Substitutions in a minibinder designed against a DUF1284 domain-containing protein

The target was a DUF1284 domain-containing protein from Clostridium niameyense.

Target sequence: MKKIFVRPHHLLCMQGFQGYGYSDEFTKNMRDIIDSINLKDNKVYLQIVISCDDICKKCPNNRNHKCVCEDVNIMDKKVMDELKLKEGKILESVGTEVFSKVNERLKNNIKCKYICGKCSWHNVCLWFNDACKL

Starting sequence of the 93-residue binder: SEERERRRRVRELRRRFVRLFRRQVREHRRRLSEEELERIRREMREGEPPTPDEIAEAAQEAAAEAASEHPREAKRLIYNMMFQIMAENGHHF

Here is the predicted structure of the unmutated complex.
Amino acid sequence: MKKIFVRPHHLLCMQGFQGYGYSDEFTKNMRDIIDSINLKDNKVYLQIVISCDDICKKCPNNRNHKCVCEDVNIMDKKVMDELKLKEGKILESVGTEVFSKVNERLKNNIKCKYICGKCSWHNVCLWFNDACKL
Amino acid sequence: SEERERRRRVRELRRRFVRLFRRQVREHRRRLSEEELERIRREMREGEPPTPDEIAEAAQEAAAEAASEHPREAKRLIYNMMFQIMAENGHHF
Repeated sequence: MKKIFVRPHHLLCMQGFQGYGYSDEFTKNMRDIIDSINLKDNKVYLQIVISCDDICKKCPNNRNHKCVCEDVNIMDKKVMDELKLKEGKILESVGTEVFSKVNERLKNNIKCKYICGKCSWHNVCLWFNDACKL
Repeated sequence: SEERERRRRVRELRRRFVRLFRRQVREHRRRLSEEELERIRREMREGEPPTPDEIAEAAQEAAAEAASEHPREAKRLIYNMMFQIMAENGHHF
């Protein structure tokens, strides 16, 4: 049984990941998490957290449990509101179910721009570029 | 003029990415060193810092320029540097 702590906006960012990040440690950790979720017929439990999640653990620039970047905190709030999530909520997912459910609500031009419109990573994010074309 | 100055910043950053990429290949490194990061920090304090769009544009151009030398590693190393530089400007993932 696998339990993964996830910030709300990382539910989108994991889908946009192309293998680039701050360090090889960060990108390996991110890929390992994504692969665990995407593994066919594999059940995982995603617990919603605010601030430091399992992806953040390997971030070389964020080791104090608080994100100093206002933009990512705002994105977390927007995702929580749109998906009706609260801190501590546990999402059960088999295979890609969690991403499919997220995309049903958020993968469209209006929601993508609302949530990620000010994100600094547009040029490397597969999800943003697929959802927010033009 | 603002567009001319923007293009100058992107061009200069693109050249910087290519130089740093070549150094990383030569030295068998996969990250900017602390010395390189401190130099970048200092240079950004002395002028108008590039925006995230300018940094990303420069990285894309640098990766394309460097691809003939190391097709698989150019994009990886240069984009990782892009992330490090954006973090130095307060832009976190």

All structures and binding outcomes described here were predicted by computation, and none was measured.

Arg76→His + Phe93→Glu left the binder about equally good in predicted binding. These positions lay in the binder's fourth helix and at the tip of its C-terminal loop. Neither this variant nor the starting design could be placed on the target with confidence, so the tie said little about either side chain. The starting design remained the baseline.

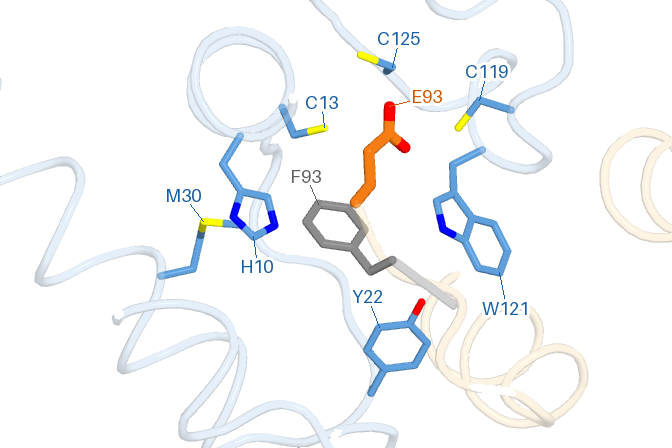
Phe93→Glu near target His10, Cys13, Tyr22, Met30 and Trp121, with the old side chain in gray, the new one in orange and target residues in blue. Each close-up shows one of several predicted models, with close polar atoms joined by dashes; a bond that most other predictions lack is treated as absent in the text.

A variant carrying Arg45→Ala, in the second helix, roughly matched the baseline in predicted binding. Arg45 had no reliable placement to compare against, and the small alanine made no consistent contact with the target. The substitution was not kept.

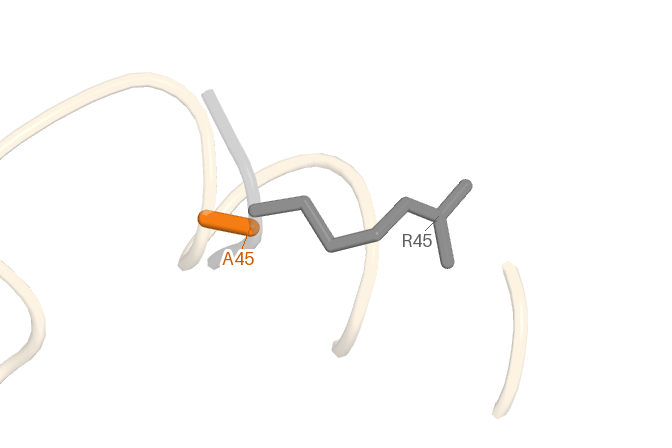
Arg45→Ala, with the old binder laid onto the new pose and no target residue close enough to draw.

The modelled complex suggested that Gln60→Phe + Phe83→Tyr tightened binding. Where the baseline had lacked a credible pose, Phe60 in the third helix now rested against target Asn123 and Val124, and Tyr83 in the fourth helix lay against target Tyr20, Gly21, Tyr22 and Trp121. A ring plausibly suited this largely aromatic patch, although position 83 had already carried one, and the gain could not be assigned to either substitution alone. This variant became the baseline.

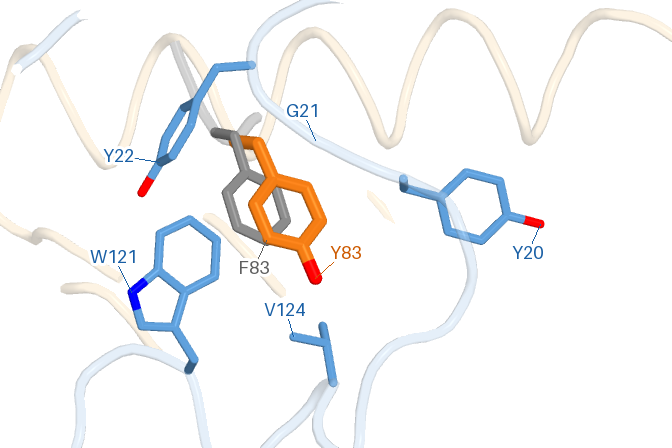
Phe83→Tyr beside target Tyr20, Gly21, Tyr22, Trp121 and Val124.

Arg31→Tyr, in a binder loop, gave a stronger predicted binder. The arginine had formed a salt bridge with target Asp24, packed against Tyr22 and Ser23, and hydrogen-bonded to the backbone from Gly21 to Ser23. The tyrosine packed along Tyr22, Ser23 and Asp24, and formed hydrogen bonds to the backbone of the latter two and to the Asp24 side chain. A broad, rigid ring with a hydrogen-bond donor apparently more than repaid the lost charge pair. Tyr31 was carried forward.

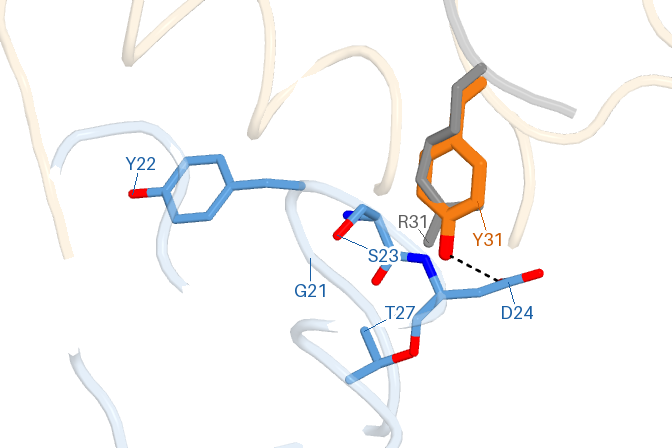
Arg31→Tyr beside target Gly21, Tyr22, Ser23, Asp24 and Thr27.

With Tyr31→Glu, the binder fell far short of the baseline in predicted binding. The glutamate kept only the packing against target Ser23 and none of the hydrogen bonds, while binder Arg76 lost its contact with target Tyr20. A carboxylate cannot normally donate a hydrogen bond, and it was probably also repelled by target Asp24. Tyr31 stayed.

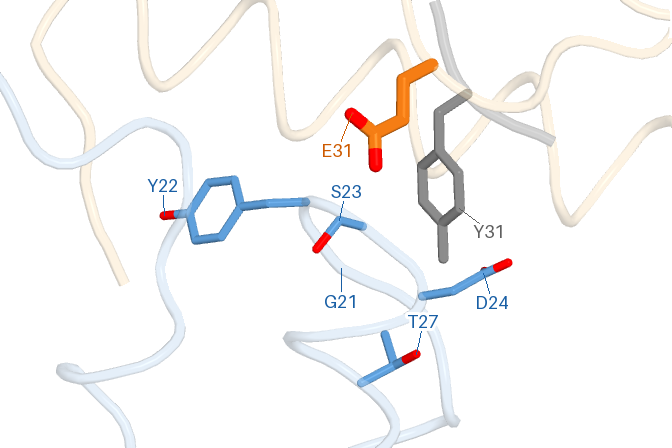
Tyr31→Glu beside target Gly21, Tyr22, Ser23, Asp24 and Thr27.

Modelling indicated that Met82→Gln, in the fourth helix, tightened binding greatly. The methionine had packed against target Trp121 and Val124, whereas the glutamine hydrogen-bonded to Asn123. Other contacts shifted as well. Binder Asp53 moved its hydrogen bond from target Asn123 to Ser120, and binder His91 lost its contacts with Ser120. Binder Tyr79 gained packing against target Val124, and binder Glu88 gained a hydrogen bond to target Asn61. The pairing of two amides may have settled the helix more precisely than a flexible nonpolar side chain could. This variant became the baseline.

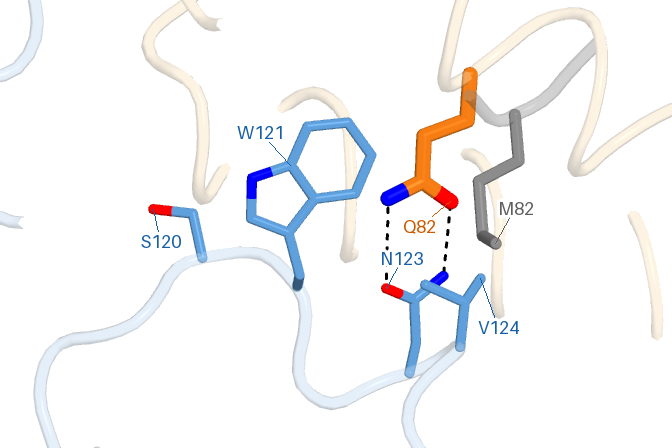
Met82→Gln beside target Ser120, Trp121, Asn123 and Val124.

Ala56→Gly + Tyr83→Ser + Ala87→Trp left a weaker predicted binder. Position 56, in the third helix, only grazed the target with either residue, though glycine tends to destabilize helices. Ser83 no longer reached target Tyr20, while Trp87, one helical turn along, added target Cys59 and Pro60 to the alanine's contact with Tyr22. The hydrogen bond from binder Glu88 to target Asn61 was lost. The added bulk at 87 may not have compensated for the missing ring at 83, but the three effects were not separable. The baseline was retained.

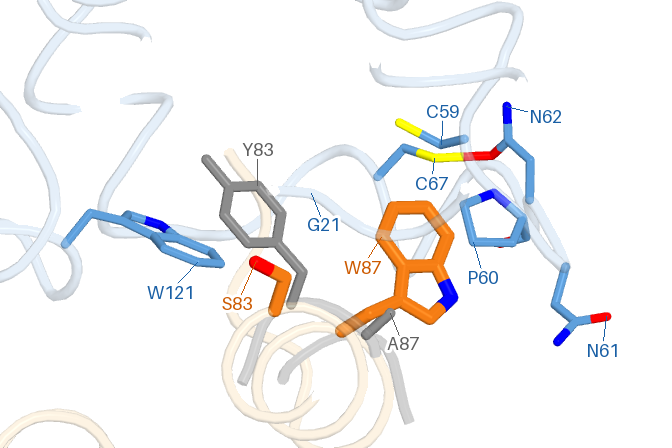
Tyr83→Ser + Ala87→Trp with target Gly21, Cys59, Pro60, Asn61, Asn62, Cys67 and Trp121.

A variant carrying Tyr31→Leu + Tyr79→Phe + Met86→Leu was predicted to bind far less well than the baseline, and it had no dependable pose. In the baseline, Tyr31 had engaged target Tyr22 to Asp24, while in the fourth helix Tyr79 had packed against target Tyr20 and Val124, and Met86 against Trp121. Leucine could not supply the side-chain hydrogen bonds of Tyr31, which was one possible cause among several. None of the three was kept.

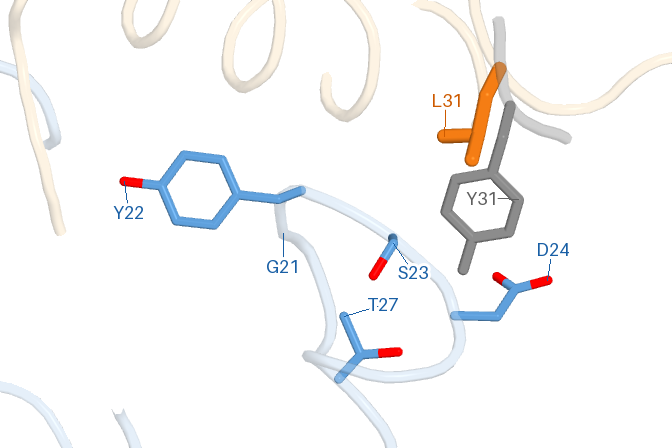
Tyr31→Leu with target Gly21, Tyr22, Ser23, Asp24 and Thr27.

The modelled complex suggested that Tyr83→Phe loosened binding considerably. The phenylalanine kept all of the tyrosine's packing partners and added target Val124, so its own contacts did not explain the decline. Elsewhere, binder Met86, His92 and Phe93 gained packing, but the hydrogen bonds from binder Asp53 to target Ser120 and from binder Glu88 to target Asn61 disappeared. Removing the hydroxyl may have shifted the fit in this background. The baseline kept Tyr83.

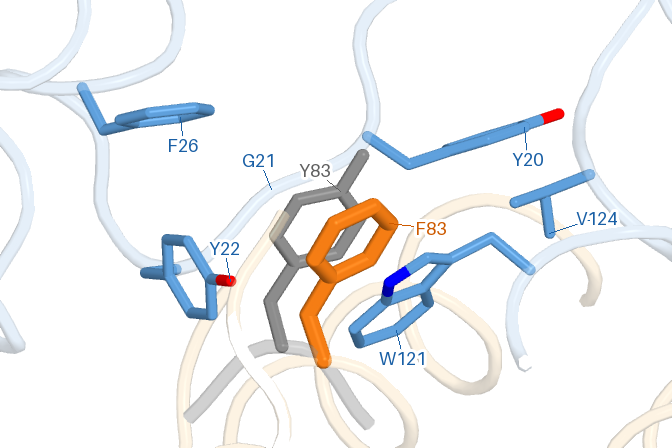
Tyr83→Phe among target Tyr20, Gly21, Tyr22, Phe26, Trp121 and Val124.

Gln82→Ile + Tyr83→Arg + His91→Ile made the binder far weaker in prediction, and its placement became uncertain. Isoleucine could not reproduce the hydrogen bond from Gln82 to target Asn123, and arginine put a charge where a ring had met the aromatic patch. His91, in the C-terminal loop, had packed against target Cys69. Any of these changes could have contributed, and all were discarded.

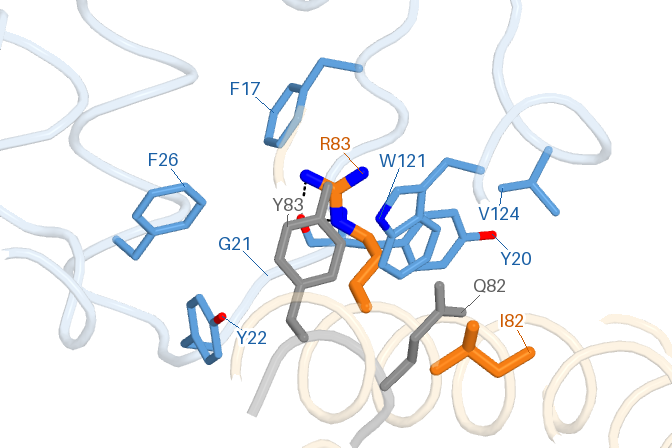
Tyr83→Arg + Gln82→Ile with target Phe17, Tyr20, Gly21, Tyr22, Phe26, Trp121 and Val124.

The binder carrying Tyr83→Ile also substantially underperformed the baseline in predicted binding. The isoleucine touched the same target residues as the tyrosine, but binder Glu88 again lost its hydrogen bond to target Asn61. A shorter, branched side chain may have matched the aromatic surface less closely, although the contacts alone did not account for so large a loss. The baseline was unchanged.

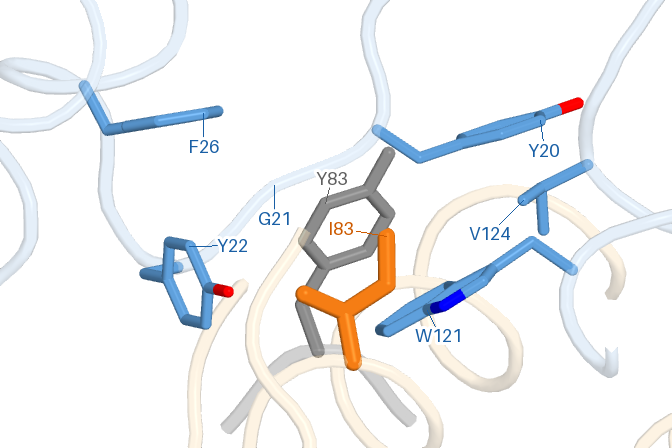
Tyr83→Ile among target Tyr20, Gly21, Tyr22, Phe26, Trp121 and Val124.

Modelling suggested that Arg45→Ala, now made on the current baseline, loosened binding sharply. Neither residue made a lasting contact with the target, so there was no direct explanation. The binder nevertheless lost the hydrogen bonds from Asp53 and Glu88, along with the packing of Phe93 against target Trp121, and gained some packing elsewhere. The effect may have passed through the binder's own fold, or it may have reflected the sensitivity of the predicted pose. Arg45 was retained.

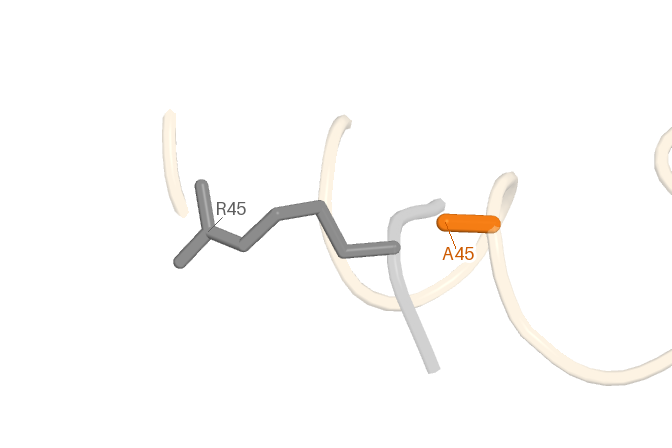
Arg45→Ala, with the old binder superposed on the new pose and no target residue near enough to show.

Ala58→Arg + Tyr83→Phe left a much weaker predicted binder that could not be docked with confidence. Ala58, in the third helix, had made no regular contact with the target, whereas Tyr83 had sat on the aromatic patch. Because Tyr83→Phe alone had already lowered predicted binding sharply, the arginine's share was unclear. The baseline stood.

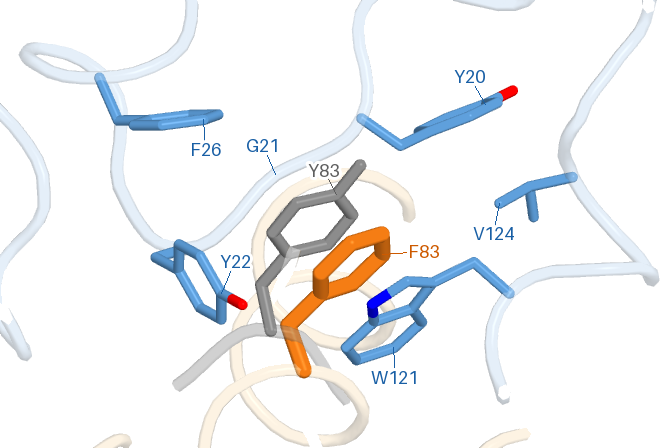
Tyr83→Phe from the double substitution, with target Tyr20, Gly21, Tyr22, Phe26, Trp121 and Val124.

A variant carrying Phe60→Gln + Arg76→Glu + Tyr83→Phe outperformed the baseline in predicted binding. Gln60 packed against target Asn123 as the phenylalanine had, and Glu76, like the arginine, only brushed target Tyr20. Phe83 again added target Val124 to the tyrosine's contacts. The backbone of binder Ala87 gained a hydrogen bond to target Asn61 as Glu88 lost its own, and binder Phe93 lost its packing against target His10. Since Tyr83→Phe had fared poorly alone, its effect appeared to depend on position 60, position 76 or both, in a way the contacts did not reveal. All three substitutions entered the baseline.

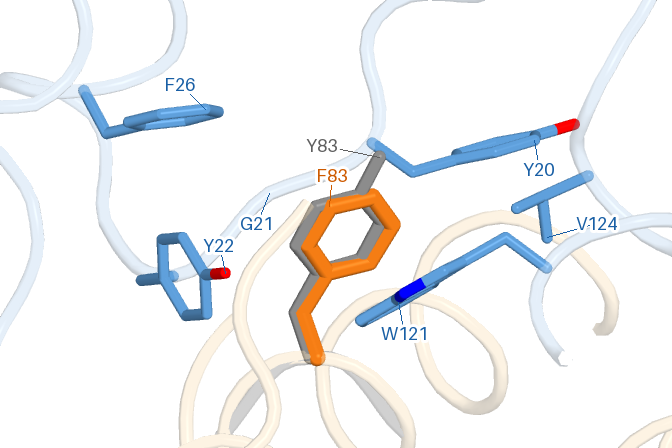
Tyr83→Phe from the triple substitution, with target Tyr20, Gly21, Tyr22, Phe26, Trp121 and Val124.

The modelled complex suggested that Phe83→Met loosened binding. The methionine still met target Tyr20, Gly21, Tyr22 and Trp121, but not Val124. Binder Gln60 also lost its packing against target Asn123, and Ala87 its backbone hydrogen bond to target Asn61. A flexible chain probably filled this site less fully than a flat ring. Phe83 was retained.

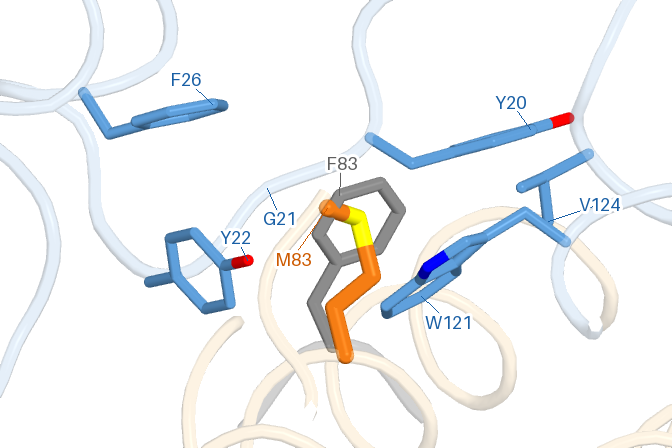
Phe83→Met among target Tyr20, Gly21, Tyr22, Phe26, Trp121 and Val124.

Tyr31→Ile + Asn80→Leu + Glu88→Ala left the binder far weaker in predicted binding. Ile31 only skimmed target Tyr22 and Ser23, forming none of the tyrosine's hydrogen bonds. In the fourth helix, Leu80 gave up the asparagine's hydrogen bond to the target Gly21 backbone, and Ala88 lost the glutamate's marginal contact with target Asn61. The bond from binder Ala87 to Asn61 also disappeared. Together, the substitutions probably deprived the target's Gly21 to Asp24 segment of polar partners, and they were not kept.

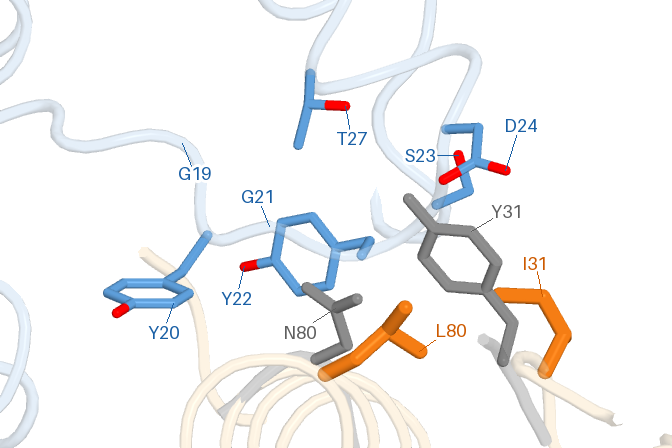
Tyr31→Ile + Asn80→Leu with target Gly19, Tyr20, Gly21, Tyr22, Ser23, Asp24 and Thr27.

The best design overall was the baseline established by Phe60→Gln + Arg76→Glu + Tyr83→Phe. Positions 60 and 83 had returned to their original residues, so it differed from the start only by Arg31→Tyr + Arg76→Glu + Met82→Gln. It was predicted to bind far better than the starting design, with a confidently modelled interface.

Final binder sequence: SEERERRRRVRELRRRFVRLFRRQVREHRRYLSEEELERIRREMREGEPPTPDEIAEAAQEAAAEAASEHPREAKELIYNMQFQIMAENGHHF

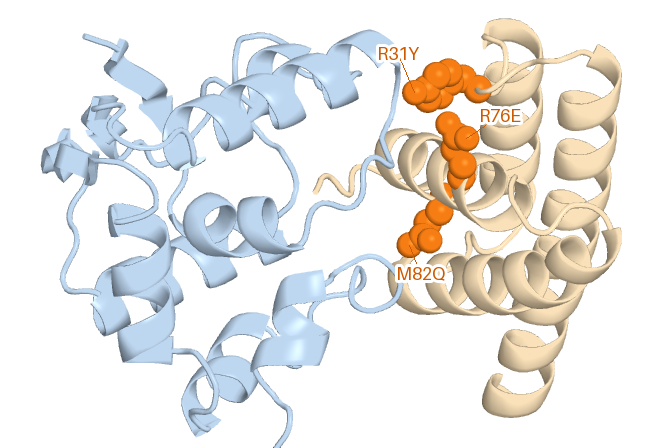
The whole final complex, with the target in pale blue, the binder in pale orange and the side chains that differ from the start as orange spheres.

Overall, the predictions favored a binder that covered the target's aromatic patch and supplied hydrogen bonds around it. Position 83 did best with a ring against target Tyr20, Gly21, Tyr22 and Trp121, the choice of tyrosine or phenylalanine depending on the background. Binder Tyr79, Gln84, Met86 and Ala87 packed around it, while His92 met target Tyr22, Cys59 and Pro60, and Phe93 met target Cys13, Met30 and Trp121. The clearest single gains came from a hydrogen-bonding aromatic residue at 31, facing target Ser23 and Asp24, and an amide at 82, facing target Asn123. Binder Arg30, Asp53 and Asn80 added polar links to target Asp24, Ser120 and Gly21, respectively, though none was tested alone.

The predictions disfavored an acidic residue at 31 and isoleucine or methionine at 83. Aliphatic residues at 31, 80 or 82, and serine or arginine at 83, also fared poorly, but were seen only alongside other substitutions. The predictions further favored keeping Arg45, which showed that a position away from the interface was not necessarily free to change.